The target is a TED_complement domain-containing protein from Platyhelminthes.

Target sequence: MGALSNLLYAMGNLEFSDSQRQASLALEYLCRTYPLVDEVVSESMGPVLHEEFIKNPDSHYLQMTPLQADILVSNKVNYTGGGWFTCFHQ

Starting antibody Fv: VH: QVQLQESGPGLVKPSETLSLTCTVSGGSISIHLRTWIRQPPGKGLEWIGYIMNHGRIEYNPSLKSRVTISVDTSKSQFSLKLSSVTAADTAVYYCATRERLSDDIFNSRFVWGHGTTVTVSS VL: DIQMTQSPSSVSASVGDRVTITCRASQGVSIDLAWYQQKPGKAPKLLIYAADNLESGVPSRFSGSGSGTDFTLTISSLQPEDFATYYCQQSMFKTITFGQGTKVEIK

A model of the two together, with the target as the first chain:
């Protein structure tokens, strides 16, 4: 299980808002720093959620809808089924 | 197999805008970082910029004020415009995309077009 | 801004020689390093991606190694068709950068 998939899961886990915040800030840094990570994260969460979280990484998770949370929590299973989504390994 | 082909005018007058198009065939969802690169005669390779699938664009800082990269998804194309050209912009221009081969993001590499020569001359 | 520095700038070698080219990144790029061969008048040809993966159709005398900042391209037994300029490329960060090139000449 890769570090990227774990961060996406943590960002979507509505039960633990402190972990959501930390995951959101980490993901925003990785997306701004590493272009390939940015593309993979955008494909995993969709362009709307990606744009919203990038703009307000320290606060968007507070307004996260149940659908957005489900997309993030289930990303690894749904997107690895085709074999083309990869968690960043570090 | 992903394939790329550059097209556009081979001769551009100074102060005008260089405009090129890259046509992509053979793949779509595993393709990232639609990129332009150039090579002046006798010199090394210079990255111009790229556009990501979600619309984020990055340009070489030395060219940023003159460069526009755009995508036309309906035609499977992406384009380069370079304004206010001079003789220094004479080069072979390549398009390229990063193609992923598996779910490991590092298992990927750029696929290049054939290159097109653009000469800036009166 | 990340700089890629190749060594040597040029090398003159005989057929059958082992040739080693190095590429040093000013910051760590993990394994996101590619090697290209370019012959005069031709587009660059990918040899190695992800530091040590041989591209399909590339002869096995070519190999890559390294991670982080220090990378090596090796030609185990130089052939006449290996006369070319070789470039490394990183694409880990926002900017994509190439090494300045290493010209390999046959004696």
């Amino acid at each position: 299980m890769g570090a990227l998939s774990n961060l996406l899961y943590a960002m979507g886990n509505l039960e633990f808002s402190d972990s959501q915040r930390q995951a959101s800030l980490a993901l925003e840094y990785l997306c701004r720093t590493y272009p390939l990570v940015d593309e993979v994260v955008s494909e995993s969460m969709g362009p709307v959620l990606h744009e919203e979280f990038i703009k307000n990484p320290d606060s968007h998770y507070l307004q996260m809808t149940p659908l957005q949370a489900d997309i993030l929590v289930s990303n690894k299973v749904n997107y690895t089924g085709g074999g083309w989504f990869t968690c960043f390994h570090q | 197999q992903v394939q790329l082909q550059e097209s556009g005018p081979g001769l551009v007058k100074p102060s005008e805008t260089l405009s090129l198009t890259c046509t992509v065939s053979g793949g779509s969802i595993s393709i990232h970082l639609r990129t332009w690169i150039r090579q002046p005669p006798g010199k090394g390779l210079e990255w111009i910029g790229y556009i990501m699938n979600h619309g984020r664009i990055e340009y070489n800082p030395s060219l940023k004020s003159r460069v526009t990269i755009s995508v036309d998804t309906s035609k499977s194309q992406f384009s380069l415009k370079l304004s206010s050209v001079t003789a220094a912009d004479t080069a072979v221009y390549y398009c390229a995309t990063r193609e992923r081969l598996s779910d490991d993001i590092f298992n990927s590499r750029f696929v290049w077009g054939h290159g097109t020569t653009v000469t800036v001359s009166s | 801004d990340i700089q890629m520095t190749q060594s040597p700038s040029s090398v003159s070698a005989s057929v059958g020689d082992r040739v080693t080219i190095t590429c040093r990144a000013s910051q760590g790029v993990s394994i996101d390093l590619a090697w290209y061969q370019q012959k005069p008048g031709k587009a660059p040809k990918l040899l190695i991606y992800a530091a040590d993966n041989l591209e399909s159709g590339v002869p096995s005398r070519f190999s890559g190694s390294g991670s982080g900042t220090d990378f090596t391209l090796t030609i185990s037994s130089l052939q006449p068709e290996d006369f070319a300029t070789y470039y490394c490329q990183q694409s880990m960060f926002k900017t994509i950068t190439f090494g300045q090139g290493t010209k390999v000449e046959i004696k």

All structures and binding effects described here come from computation, not from measurement.

## VH 31 and 107

Consider VH isoleucine 31 to valine with VH asparagine 107 to aspartate, numbering sequentially along each chain. Does the pair raise, lower or preserve predicted binding? It lowers it. Neither original residue touches the target steadily, and the variant cannot be placed on it reliably, so contacts do not explain the loss. The starting design remains the baseline.

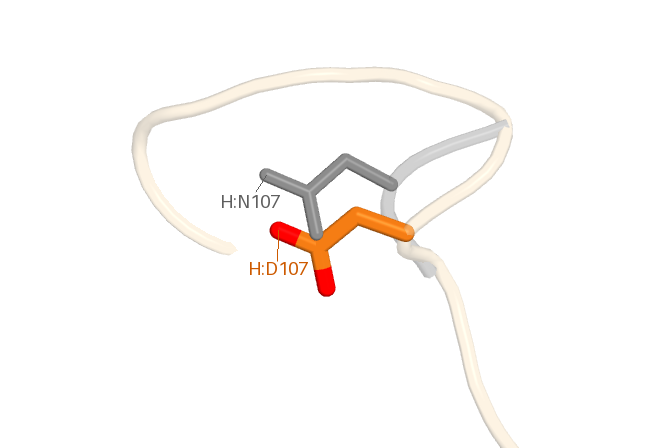
VH asparagine 107 to aspartate is overlaid on the earlier pose, old side chain gray and new orange, with no target residue (blue in these close-ups) near enough to draw. Throughout, dashed lines are the polar contacts of just the one model drawn; only those that persist from model to model count as bonds in the text.

## VH 98 and 103, VL 93

Is a design with VH arginine 98 to leucine, VH aspartate 103 to asparagine and VL phenylalanine 93 to valine a stronger or weaker predicted binder? Weaker. In the baseline, VH Arg98 rests against target Leu36, VL Phe93 covers target Thr33 and Tyr34, and VH Asp103 has no steady partner. The variant's placement is uncertain. Shrinking two contacting side chains may cost surface, but no single swap can be blamed.

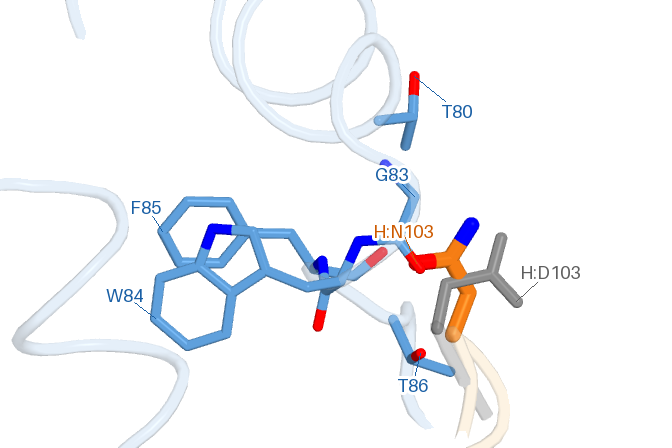
VH aspartate 103 to asparagine is overlaid on the earlier pose near target Thr80 and Gly83 to Thr86.

## VH 104

Would you call VH aspartate 104 to leucine favourable for binding? It is predicted to be unfavourable. This CDR-H3 aspartate makes no steady contact here, and leucine yields no dependable complex. Perhaps the loop needs a polar residue, though the contacts cannot tell us.

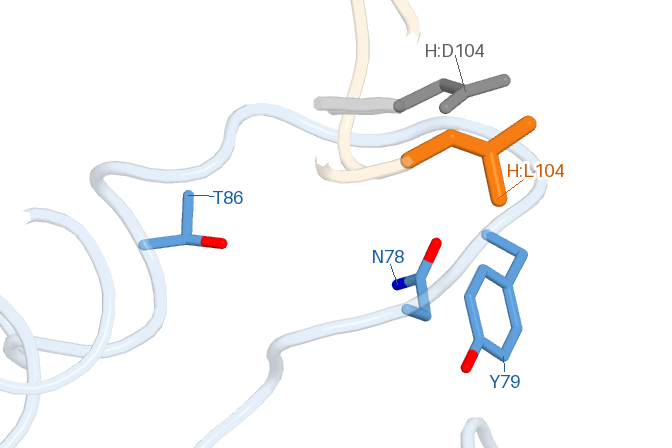
VH aspartate 104 to leucine is shown with target Asn78, Tyr79 and Thr86.

## VH 33, 53 and 100

Does the antibody bind better with VH leucine 33 to glutamate, VH asparagine 53 to alanine and VH arginine 100 to aspartate? No, it is predicted to bind worse. VH Leu33 and VH Asn53 both make backbone hydrogen bonds with target Glu39, while VH Arg100 grazes target Val40 and Glu43. The variant has no trustworthy pose. Adding carboxylates beside an acidic helix plausibly causes repulsion, although the swaps are not tested separately.

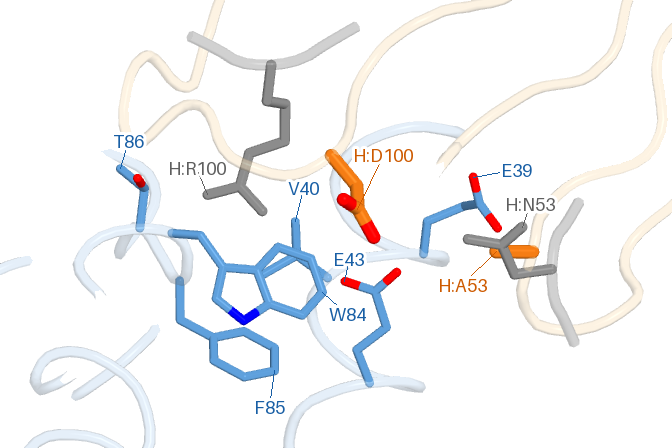
VH arginine 100 to aspartate and VH asparagine 53 to alanine are overlaid on the earlier pose, with target residues including Glu39, Val40 and Glu43.

## VH 52

Is binding enhanced by VH methionine 52 to tryptophan? No, the prediction is that it is diminished. The flexible CDR-H2 methionine lies against target Pro35, Asp38 and Glu39. With tryptophan the binding arrangement is unresolved, suggesting that a broad, rigid ring fits this stretch of helix poorly.

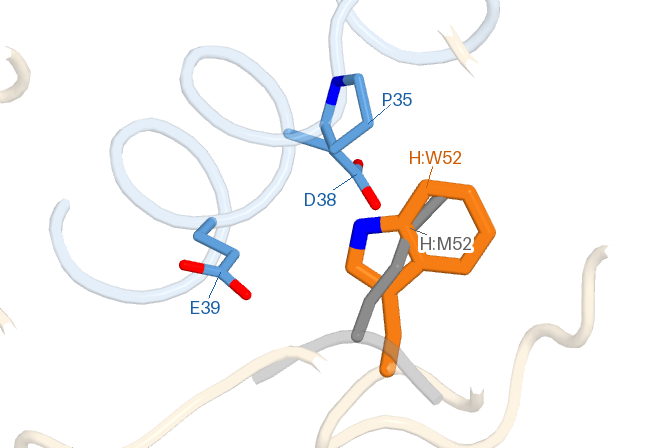
VH methionine 52 to tryptophan is shown with target Pro35, Asp38 and Glu39.

## VH 103 and 105

Take VH aspartate 103 to isoleucine with VH isoleucine 105 to asparagine. Does predicted binding rise, fall or hold? It falls. VH Asp103 has no steady contact, but VH Ile105 sits against target Leu36 and Val40. No reliable pose emerges for the variant. A polar amide probably suits that hydrophobic patch badly, though the swap at 103 may also contribute.

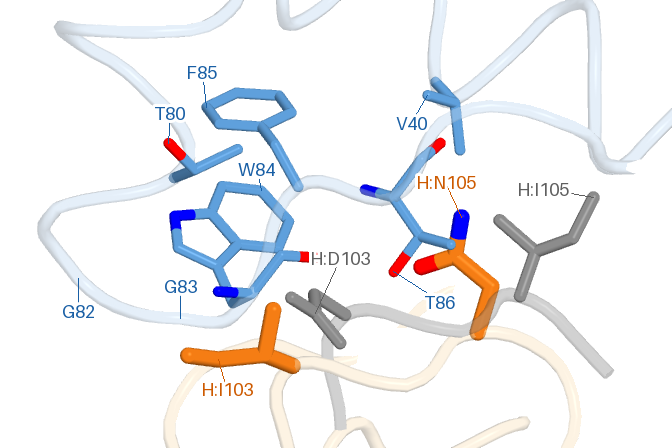
VH aspartate 103 to isoleucine and VH isoleucine 105 to asparagine are overlaid on the earlier pose near target Val40, Thr80 and Gly82 to Thr86.

## VH 98 and VL 94

Do VH arginine 98 to valine and VL lysine 94 to phenylalanine make a stronger or weaker binder? Weaker, by prediction. VH Arg98 contacts target Leu36, and VL Lys94 only skims target Arg32, Thr33 and Pro35. Where the variant sits is unclear. Both designs that shorten VH Arg98 lose, hinting that its reach matters, but both carry other swaps.

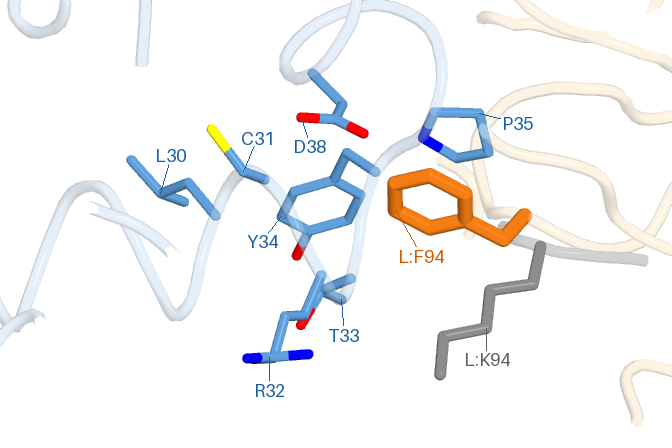
VL lysine 94 to phenylalanine is overlaid on the earlier pose beside target Leu30 to Pro35 and Asp38.

## VH 100

Is VH arginine 100 to leucine a favourable change? No, it is modelled as unfavourable. The arginine only brushes target Val40 and Glu43, yet leucine leaves the complex poorly defined. Both leucine and the earlier aspartate remove a positive charge near Glu43, so that charge may matter more than the light contact suggests.

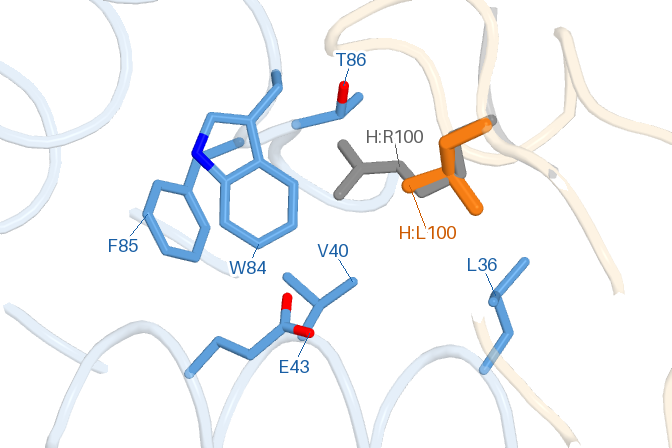
VH arginine 100 to leucine is overlaid on the earlier pose, with target residues including Leu36, Val40 and Glu43.

## VL 30

Does the antibody bind better with VL serine 30 to glycine? Yes, it is predicted to bind far better. The CDR-L1 serine has no steady contact, the glycine just reaches target Cys87, and VH Leu33 gains contact with target Pro35. These small changes hardly explain so large a gain. Glycine may let the loop bend or approach more closely. This design becomes the baseline.

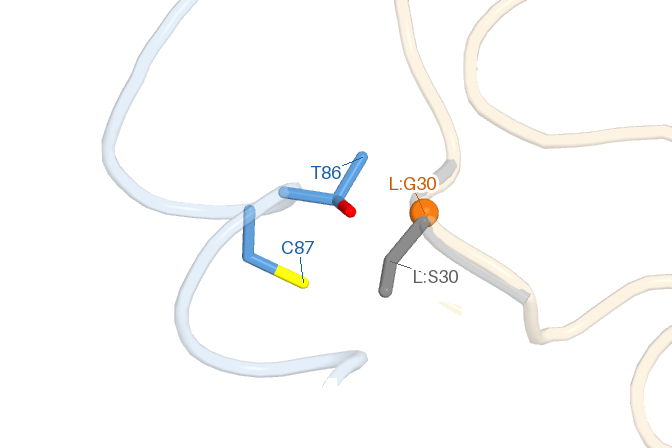
VL serine 30 to glycine is shown near target Thr86 and Cys87, with the old binder overlaid on the new pose.

## VH 57, VL 92 and 93

Is binding enhanced by VH isoleucine 57 to threonine, VL methionine 92 to leucine and VL phenylalanine 93 to tyrosine? Yes, it is predicted to be enhanced. VH 57 makes no steady contact either way. VL Leu92 keeps the methionine's contacts with target Tyr34 and Cys87, and VL Tyr93 keeps the ring against target Thr33 and Tyr34.

The differences appear elsewhere. VH Leu33 trades target Pro35 for Leu36, VH Asp104 gains a hydrogen bond to the backbone of target Thr80, VH Phe106 meets target Val37, and VH Ile105 leaves target Trp84. The interface may have resettled, but no one swap can take the credit. All three carry forward.

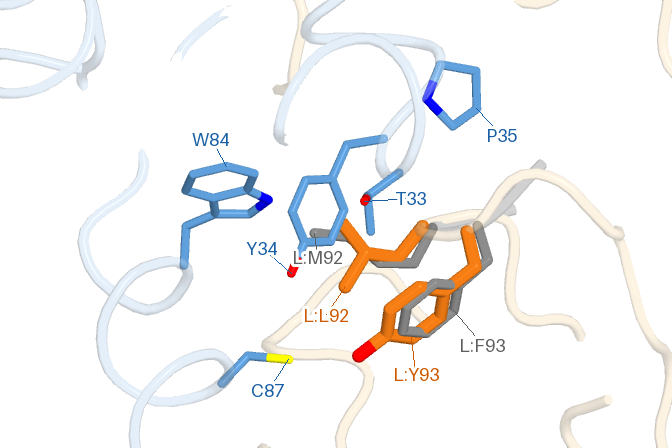
VL methionine 92 to leucine and VL phenylalanine 93 to tyrosine are shown with target Thr33, Tyr34, Pro35, Trp84 and Cys87.

## VH 30

Now consider VH serine 30 to lysine. Does it raise, lower or preserve predicted binding? It raises it. The CDR-H1 serine scarcely reaches target Glu43, whereas lysine lies along it and forms a salt bridge. Length and positive charge probably both suit this acidic spot. Meanwhile VL Asp32 gains contact with target Trp84, and VH Asp104 loses a hydrogen bond to the backbone of target Gly81. The lysine joins the baseline.

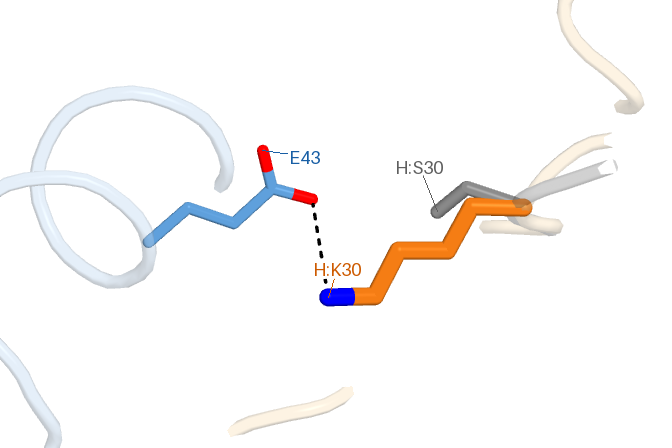
VH serine 30 to lysine is shown with target Glu43.

## VL 29

Is the VL valine 29 to isoleucine variant a stronger or weaker binder? Neither, it is predicted to be about on par. Neither side chain engages the target steadily, and the loss of contact between VL Ile31 and target Trp84 carries no evident cost. The baseline keeps valine.

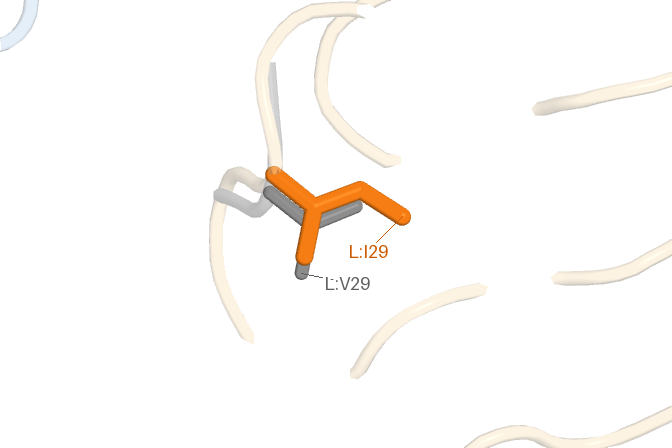
VL valine 29 to isoleucine is shown, with no target residue near enough to draw.

## VH 104 again

Would VH aspartate 104 to glutamine be favourable? The prediction is neutral. In the current baseline, the aspartate lies against target Tyr79 and Thr80, hydrogen bonding to both the backbone and side chain of Thr80. Glutamine keeps all this and also touches target Asn78. Hydrogen bonding therefore seems to matter more than negative charge. Aspartate stays.

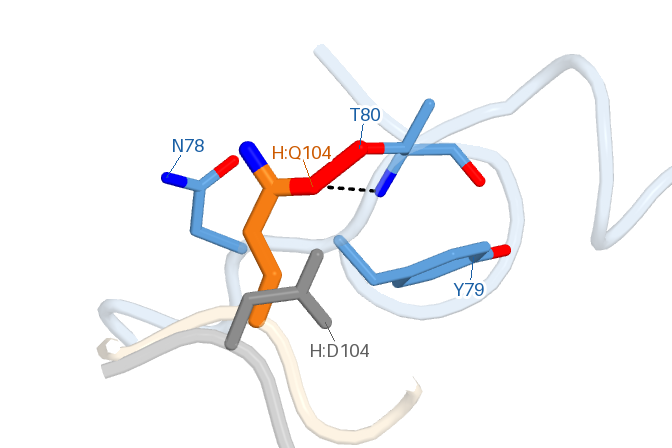
VH aspartate 104 to glutamine is shown with target Asn78, Tyr79 and Thr80.

## Another swap at VH 104

Does the antibody bind better with VH aspartate 104 to histidine? No, predicted binding is worse. Histidine rests against target Trp84 and gives up the contacts with Tyr79 and Thr80, hydrogen bonds included. Alongside leucine and glutamine, this suggests that the position prefers a carboxylate or amide able to reach Thr80. The baseline is unchanged.

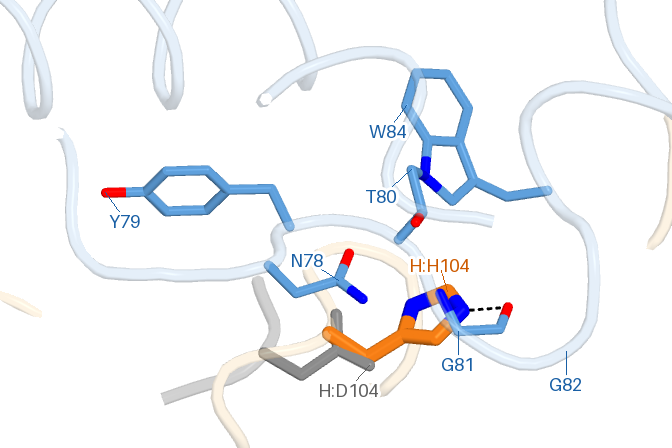
VH aspartate 104 to histidine is shown with target Asn78 to Gly82 and Trp84.

## VH 32 and 106

Is binding enhanced by VH histidine 32 to tyrosine with VH phenylalanine 106 to glycine? Yes, the pair is predicted to enhance it. The histidine touches only target Glu39, while tyrosine also reaches Glu43 and hydrogen bonds to it. Glycine surrenders the phenylalanine's contacts with target Leu36, Tyr79, Trp84 and Phe88, and merely grazes Tyr79 and Thr80.

Elsewhere, VH Ile105 gains a backbone-to-backbone hydrogen bond with target Asn78, VH Asp104 touches Asn78, and VH Leu33 gains side-by-side contact with target Glu39. VL Ile31 and VL Asp32 lose target Trp84. Removing the ring may let CDR-H3 settle against the target loop, but the two swaps cannot be separated. Both are kept.

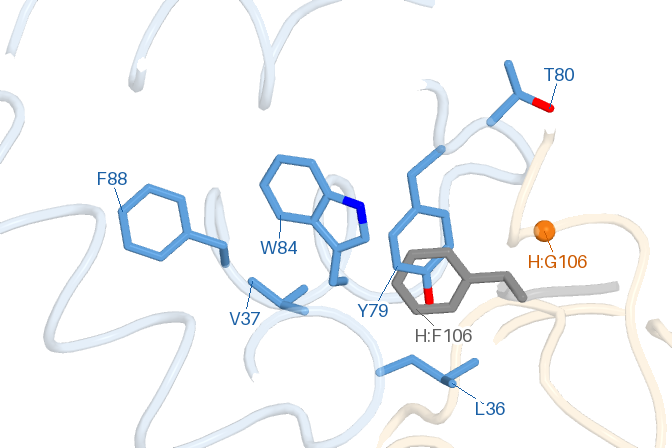
VH phenylalanine 106 to glycine is shown with target Leu36, Val37, Tyr79, Thr80, Trp84 and Phe88.

## What this target asks of a binder

That last design is the best overall, with a confidently modelled interface and far better predicted binding than the start.

Final sequence: VH: QVQLQESGPGLVKPSETLSLTCTVSGGSIKIYLRTWIRQPPGKGLEWIGYIMNHGRTEYNPSLKSRVTISVDTSKSQFSLKLSSVTAADTAVYYCATRERLSDDIGNSRFVWGHGTTVTVSS VL: DIQMTQSPSSVSASVGDRVTITCRASQGVGIDLAWYQQKPGKAPKLLIYAADNLESGVPSRFSGSGSGTDFTLTISSLQPEDFATYYCQQSLYKTITFGQGTKVEIK

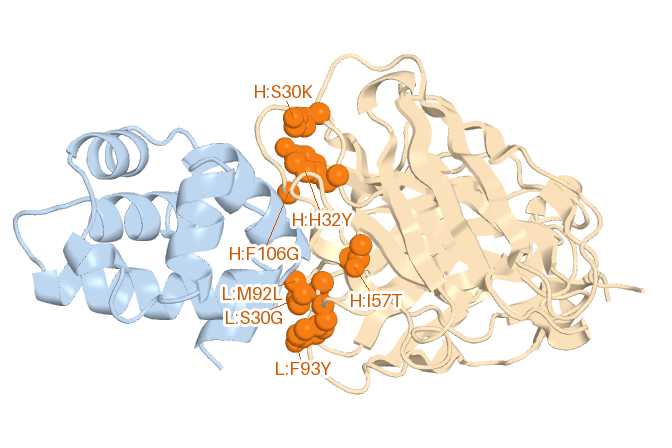
The final complex shows the target in pale blue, the binder in pale orange and side chains that differ from the start as orange spheres.

Along the target's acidic helix, the predictions favor positive charges and hydrogen bond donors. In the final model, target Glu43 touches VH Lys30, hydrogen bonds with VH Tyr32 and takes its salt bridge from VH Arg100. Target Asp38 pairs with VH His54 and VH Arg56, while target Glu39 makes backbone hydrogen bonds with VH Leu33 and VH Asn53.

Against target Pro35, Leu36 and Val40, they favor keeping the nonpolar surfaces of VH Leu33, Tyr50, Met52 and Ile105, along with the long VH Arg98. VL Leu92 and an aromatic ring at VL 93 cover target Tyr34. At the target loop from Asn78 to Thr80, they favor aspartate or glutamine at VH 104. Glycine is strongly favored at VL 30, and appears at VH 106 as part of a successful pair.

The predictions argue against tryptophan at VH 52, leucine or histidine at VH 104, and removing the positive charge at VH 100. More tentatively, since these swaps come in groups, they discourage new acids facing the acidic helix, shorter side chains at VH 98 and a polar residue at VH 105.